Side-chain edits in an antibody Fv against Q58766

A loop asparagine, set between a glycine and a valine, is the most distinctive residue of this site on the target, the protein with UniProt accession Q58766.

Target: MIIMYAIGIGDNKEEVLKAYEKLKEEGIEVELIDNPKLLVDKLLDGEIDGAVRGSLSSSKVILYLRERIGKFYRASILKNPFTNGIFLLSPVGIDDISEDKNERIKDKIRIIEFASNFLKNYNIKAKVAVLSGGRLGDLGRNKVVDETIYEAEEIVEHFKGNVDIIHNGILIEEYLKDGYNIIIAVDGITGNLIFRCLGLICKIPGYGAVILSDKNVNFIDTSRNANWERYYNAIKFLIGGDFG

Starting Fv: VH: QVQLVQSGSELKKPGASVKVSCKASGYTFTSYGMNWVRQAPGQGLEWMGWINTKTGNPTYAQGFTGRFVFSLDTSVSTAYLQISSLKAEDTAVYYCARHYDWGYFDYWGQGTLVTVSS VL: DIQLTQSPSFLSASVGDRVTITCRASQGISRYLAWYQQKPGKAPKLLIYAASTLQSGVPSRFSGSGSGTEFTLTISSLQPEDFATYYCQQLYDYPTFGGGTKVEIK

The two are predicted to dock like this:
């Protein structure tokens, strides 16, 4: 059975084709698929081993993926600026987790479980850090900040003894220095803002957004308007976790 | 290496004022907050509040919002506790303690005994 | 304010004894609890933070456990230098201290 990957091709054809040609030069077989449903069906039915959305419509691909596998979360894959590894940042969709307190905690627990399983497929041991809105010494200063701290501590307690997991407040830079590779943002807004700062402004290398689900979907979401390097790097990541 | 050195003991009469100093060394003074803790003779520890050494903004525990003032001189890495209108019940040892990022008090000054007696 | 109740308030023990001190919080405080040792005439010294993490330079005979509302400090084999007063402190909200536990010889 031949290992096969696919890139979605819609708008932005020139950049997708440039990535395809570079992969071909390296001896990597990739199918270009211009149909959103076909891309998803081939992946979920096992006809291809991994898929990148490429320049296909996000709404069409993501909607159909949700129809096939149900609720899922998204995590950005970023290079750790202090180590030679990567980290997953989640949630990164502004609407990925519930506004309701109890459901929000359940969402974050699911993200941790799915992200840990995702890393396991690349032989990467999960080290989880849960962010909150403040330092532990900030308790009592702001009700919203206090709530984020309490929620982070509840999540850590849920995993006690079963996952390498910590909460030490808002200090993402310390977590990254210590090699934590699953970073749980306070909510989708904070995760998205962190991604935009690190990936888009500071230009930390990124490999797209993975789908976190109980189905173990080998799929990377990329911007419709990405440069060819983003599509190329997404495929390289799917093949063997090549982080550059 | 981290060291907090407080000013010497004070003997005061009721109604006077006192200013206790706490000089820090061995670390970047403005990177850690400074707590003040009171211990009356034979009693336990009582948190009085803390001061943000970067902004100078104090926070006072309930019961310490009147006669007690925290201040800083960052040019000499020193925190101050001033107590005005001293009362006999202010007789205590006063400690400064460094505020580690997670709120634990990792280093303490040696304490300053303030005795208020007529 | 979160109240911390230590027990016992006073304890008489011999060198070599296993000593256990408890601290109970008036509400859940997760793992945000520290233990301090204070000898007469001296400043308190941090022993344990985050309920169970030993501060650097503290002998391994000291250990801490608990979360939520119930916490313990254990000295596995009491040494002469361990006769002191021990305080718990919560850091979940504005800091408060327990009333202390004085450990004395016999």

All structures and binding effects here are computed, and only experiments could confirm them. Numbering runs sequentially along each chain, without an antibody scheme.

1. This design puts arginine in place of heavy-chain Lys54, asparagine in place of light-chain Ser30 and serine in place of light-chain Asp93. The starting Fv has no reliable pose, so the old contacts are unknown. The prediction stays just as poor, with no settled interface, and the start remains the running best.

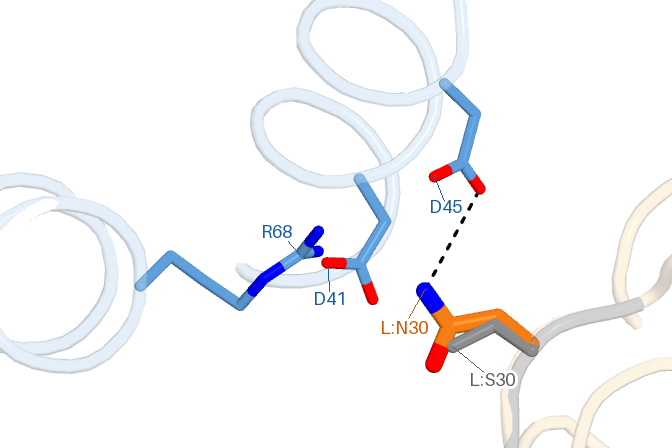
Asparagine (orange) in place of light-chain Ser30 (gray), with target Asp41, Asp45 and Arg68 (blue) and the old binder overlaid on the new pose. Each close-up shows one of several predicted models, with close polar atoms joined by dashes; the discussion ignores those that don't recur across predictions.

2. Again without known contacts, the starting Fv takes aspartate in place of heavy-chain Asn57, asparagine in place of heavy-chain Asp101 and serine in place of light-chain Asp93. Predicted binding is far stronger, and all three edits carry forward. Asp57 forms a salt bridge with target Lys120, Asn101 grazes target Lys160 and Gly161, and Ser93 brushes target Lys125. Moving negative charge toward Lys120 and off the CDR3 loops plausibly helps, though no edit is isolated.

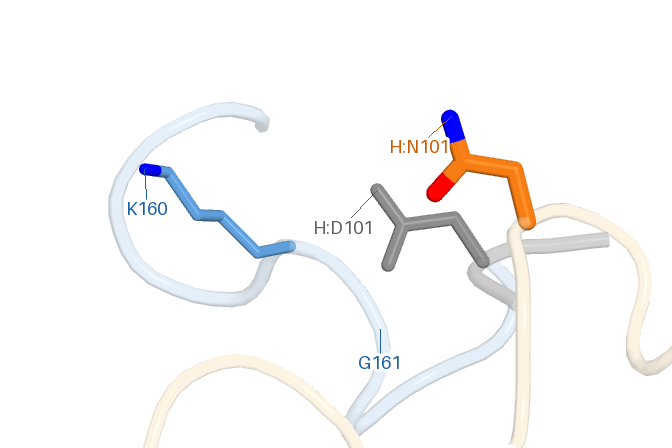
Asparagine in place of heavy-chain Asp101, overlaid in the new pose with target Lys160 and Gly161.

3. Threonine goes in place of heavy-chain Lys54, a CDR-H2 residue that hydrogen-bonds to the backbone of target His158. The design scores far below the running best and is dropped. It cannot be docked reliably, perhaps because short, neutral threonine lacks lysine's reach and charge.

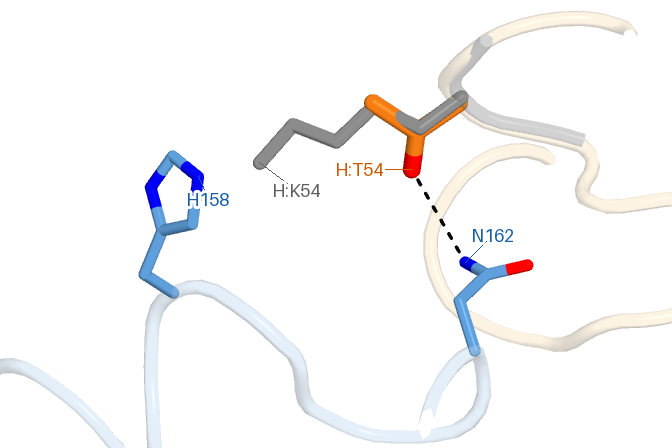
Threonine in place of heavy-chain Lys54, with target His158 and Asn162.

4. The edit is tryptophan in place of light-chain Tyr94, which rests against target Asn123, Ile124 and Lys125. The prediction is about level, so tyrosine stays. Tryptophan keeps that packing and hydrogen-bonds to Asn123's side chain and backbone. Either aromatic ring seems to suit this loop, and the extra bonds bring no evident gain.

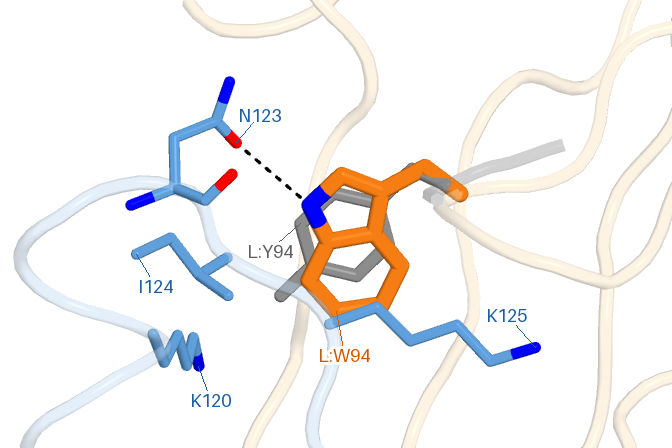
Tryptophan in place of light-chain Tyr94, with target Lys120, Asn123, Ile124 and Lys125.

5. Tryptophan in place of light-chain Tyr94 now comes with arginine in place of heavy-chain Lys54 and aspartate in place of heavy-chain Asn101. The old residues meet target Asn123 through Lys125, His158, and (faintly) Lys160 and Gly161, respectively. This set is expected to hurt badly and is discarded. No dependable pose remains. Tryptophan alone is neutral, so suspicion falls on the heavy-chain edits.

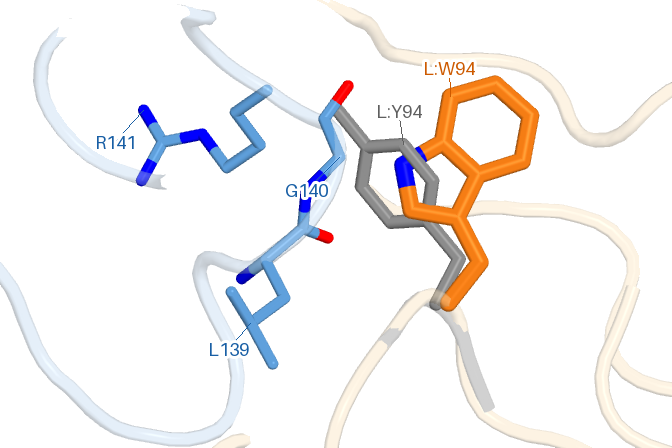
Tryptophan in place of light-chain Tyr94, overlaid in the new pose with target Leu139, Gly140 and Arg141.

6. Tyrosine in place of light-chain Ser93, which skims target Lys125, joins arginine in place of heavy-chain Lys54 and aspartate in place of heavy-chain Asn101, whose old contacts are as above. The design comes out far behind in the prediction, and nothing is kept. Its placement is again uncertain, pointing to the shared heavy-chain edits without separating them.

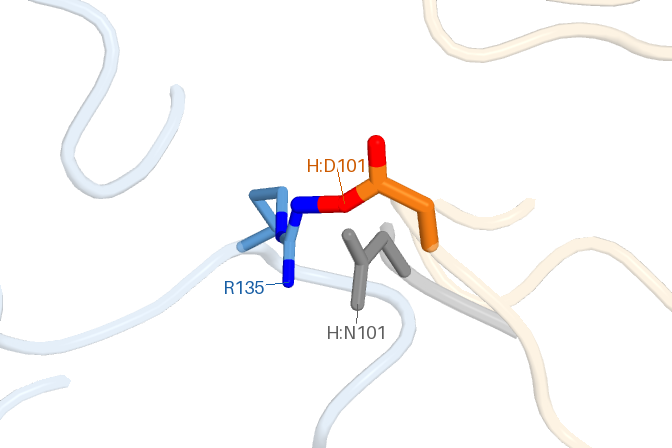
Aspartate in place of heavy-chain Asn101, overlaid in the new pose with target Arg135.

7. The heavy chain takes aspartate in place of Ser31 and arginine in place of Lys54. Ser31, in CDR-H1, lies against target Lys160 and shares a backbone hydrogen bond with target Gly161, while Lys54 bonds to target His158's backbone. The design scores above the running best and replaces it. Asp31 keeps serine's contacts and adds a salt bridge to Lys160, and Arg54 forms another with target Glu113. Either charge pair could explain the gain. Since arginine is tolerated here, heavy-chain Asp101 is the likelier problem in designs 5 and 6.

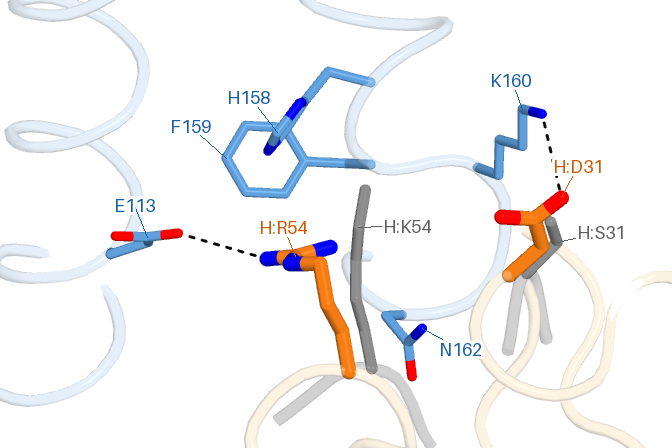
Aspartate in place of heavy-chain Ser31 and arginine in place of heavy-chain Lys54, with target Glu113, His158 and Lys160.

8. Serine goes in place of heavy-chain Asp31, the partner of target Lys160. The light chain takes phenylalanine in place of Leu91, whose backbone bonds to target Lys125, and tryptophan in place of Tyr94, which covers target Asn123 through Lys125. Predicted binding is slightly weaker, so design 7 stands. Phe91 keeps the backbone bond and Trp94 bonds to Asn123, but the Lys160 salt bridge disappears, which may explain the small loss.

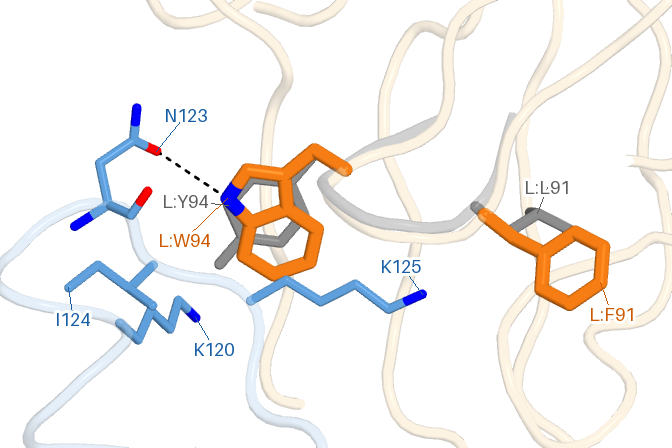
Tryptophan in place of light-chain Tyr94 and phenylalanine in place of light-chain Leu91, with target Asn123, Ile124 and Lys125.

9. The heavy-chain edits are serine in place of Asp31, tyrosine in place of Thr55 and aspartate in place of Asn101. Asp31 pairs with target Lys160, Thr55 has no lasting contact, and Asn101 now bonds to target Ile165's backbone. The design scores far below the running best and is set aside. Like every earlier design with Asp101, it finds no convincing pose. A carboxylate cannot donate hydrogen bonds as asparagine does, and nearby target Asp164 might repel it.

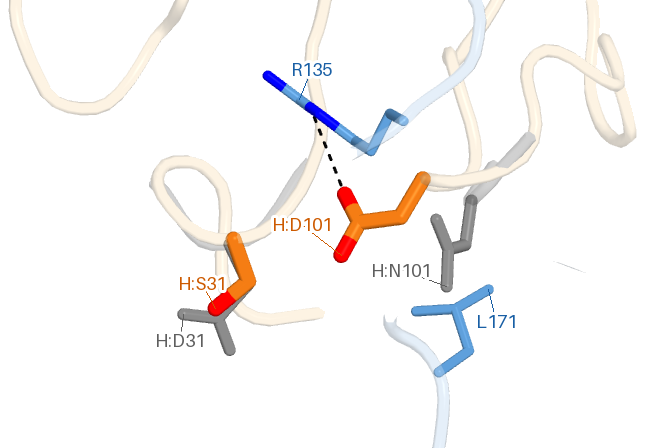
Aspartate in place of heavy-chain Asn101 and serine in place of heavy-chain Asp31, overlaid in the new pose with target Arg135 and Leu171.

10. Aspartate goes in place of heavy-chain Gly103, whose backbone bonds to target Asp164. Alongside come tyrosine in place of light-chain Leu91 and tryptophan in place of light-chain Tyr94, both contacting the target's Lys125 loop. The combination is expected to hurt and is not kept. Asp103 forms a salt bridge with Lys125, Tyr91 keeps its backbone bond, and Trp94 bonds to target Asn123's backbone. However, target Gly161 trades its CDR-H1 contacts for CDR-H3 ones, a shift that may cost more than the bridge supplies.

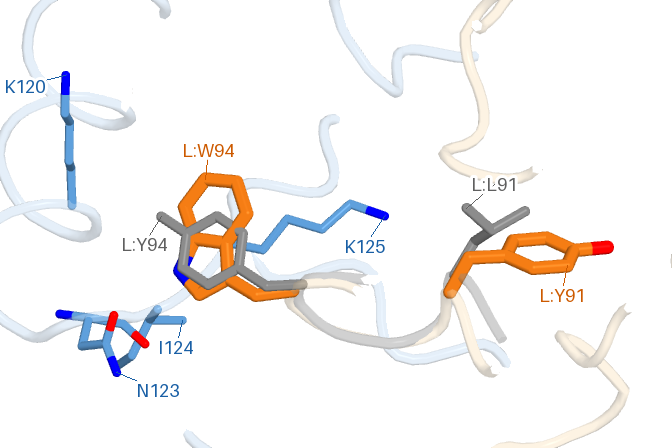
Tryptophan in place of light-chain Tyr94 and tyrosine in place of light-chain Leu91, with target Asn123, Ile124 and Lys125.

11. The heavy chain takes serine in place of Asp31 and aspartate in place of Gly103, which contact target Lys160 and Asp164 respectively. The light chain takes threonine in place of Ser93 and tryptophan in place of Tyr94, both beside target Lys125. The design comes out ahead in the prediction and becomes the running best. Trp94 keeps the packing and bonds to target Asn123, Ser31 and Thr93 make only glancing contacts, and Asp103 has no steady partner. Target Gly161 again moves toward CDR-H3, so that shift alone cannot explain design 10. The contacts do not reveal which edit helps.

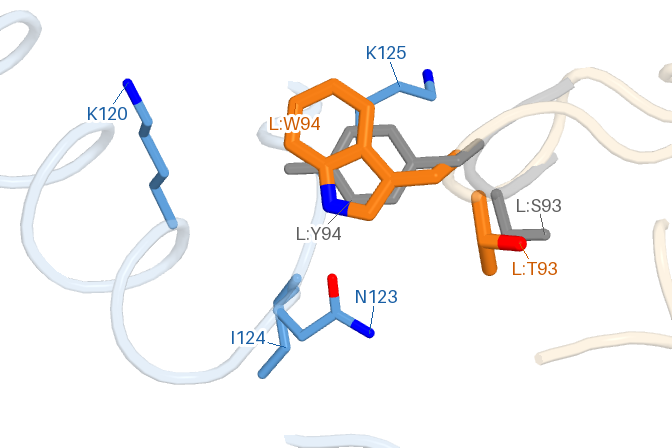
Tryptophan in place of light-chain Tyr94 and threonine in place of light-chain Ser93, with target Asn123, Ile124 and Lys125.

12. This design has tyrosine in place of heavy-chain Ser31, alanine in place of heavy-chain Trp102 and glutamine in place of light-chain Tyr92. Ser31 grazes target Lys160 through Asn162, Trp102 lies across target Lys125 and Asp164 and bonds to Asn162's backbone, and Tyr92 rests on target Gly179. Predicted binding is far weaker, and design 11 stays. Tyr31 leans on Lys160, Ala102 meets target Gly161, Val163 and Asp164, and Gln92 makes only faint contacts. Heavy-chain Asp103 pairs with Lys125 but also approaches negative Asp164. That repulsion and the loss of two aromatic side chains are plausible causes.

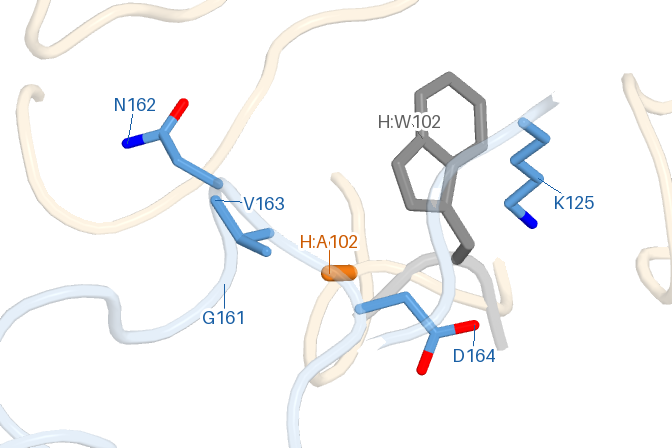
Alanine in place of heavy-chain Trp102, with target Lys125 and Gly161 through Asp164.

13. Arginine goes in place of heavy-chain Asn52, which sits against target Asn162. The design scores far below the running best and is dropped. No trustworthy pose survives, suggesting too little room here for a long, charged side chain.

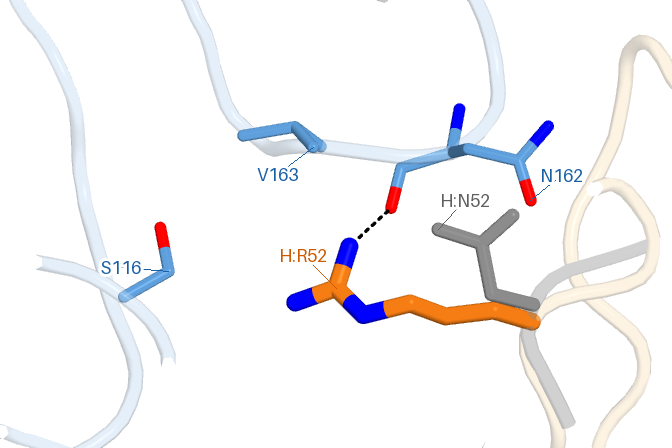
Arginine in place of heavy-chain Asn52, with target Ser116, Asn162 and Val163.

14. The edits are asparagine in place of heavy-chain Asp103, which has no steady partner, and serine in place of light-chain Thr93, which brushes target Lys125. The design comes out behind in the prediction, so neither is kept. Asn103 also lacks a partner, while Ser93's backbone bonds to Lys125. These contacts leave the decline unexplained.

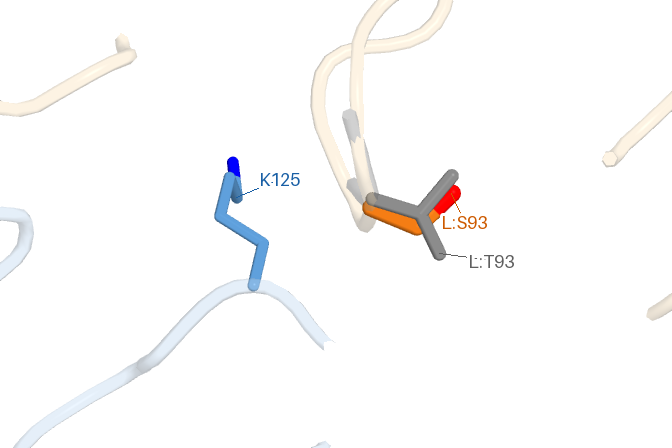
Serine in place of light-chain Thr93, with target Lys125.

The overall best is design 11, with far stronger predicted binding than the start. It carries heavy-chain Arg54, Asp57, Asn101 and Asp103, plus light-chain Thr93 and Trp94.

Final Fv: VH: QVQLVQSGSELKKPGASVKVSCKASGYTFTSYGMNWVRQAPGQGLEWMGWINTRTGDPTYAQGFTGRFVFSLDTSVSTAYLQISSLKAEDTAVYYCARHYNWDYFDYWGQGTLVTVSS VL: DIQLTQSPSFLSASVGDRVTITCRASQGISRYLAWYQQKPGKAPKLLIYAASTLQSGVPSRFSGSGSGTEFTLTISSLQPEDFATYYCQQLYTWPTFGGGTKVEIK

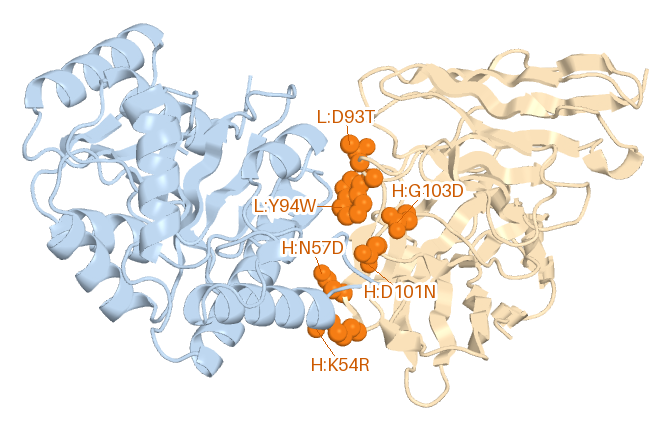
The final complex, with the target pale blue, the binder pale orange and side chains that differ from the start as orange spheres.

The predictions favor a heavy chain that surrounds target Gly161 and Asn162, using backbone hydrogen bonds and close packing from Trp50, Asn52 and Tyr100. On that chain they prefer a compact residue at 52, a long basic one at 54 near target His158, an acid at 57 facing target Lys120, a neutral amide at 101 and tryptophan at 102. On the light chain they favor aromatics: Tyr32 against target Lys127 and Asp178, Tyr92 on target Gly179, and tyrosine or tryptophan at 94 over target Asn123 through Lys125. Heavy-chain Asp103 and light-chain Thr93 are favored as a pair.

Single edits argue against heavy-chain Arg52 and Thr54, while combined edits argue against heavy-chain Asp101 and against removing heavy-chain Trp102 and light-chain Tyr92 together. An added salt bridge or hydrogen bond does not guarantee stronger predicted binding at this site.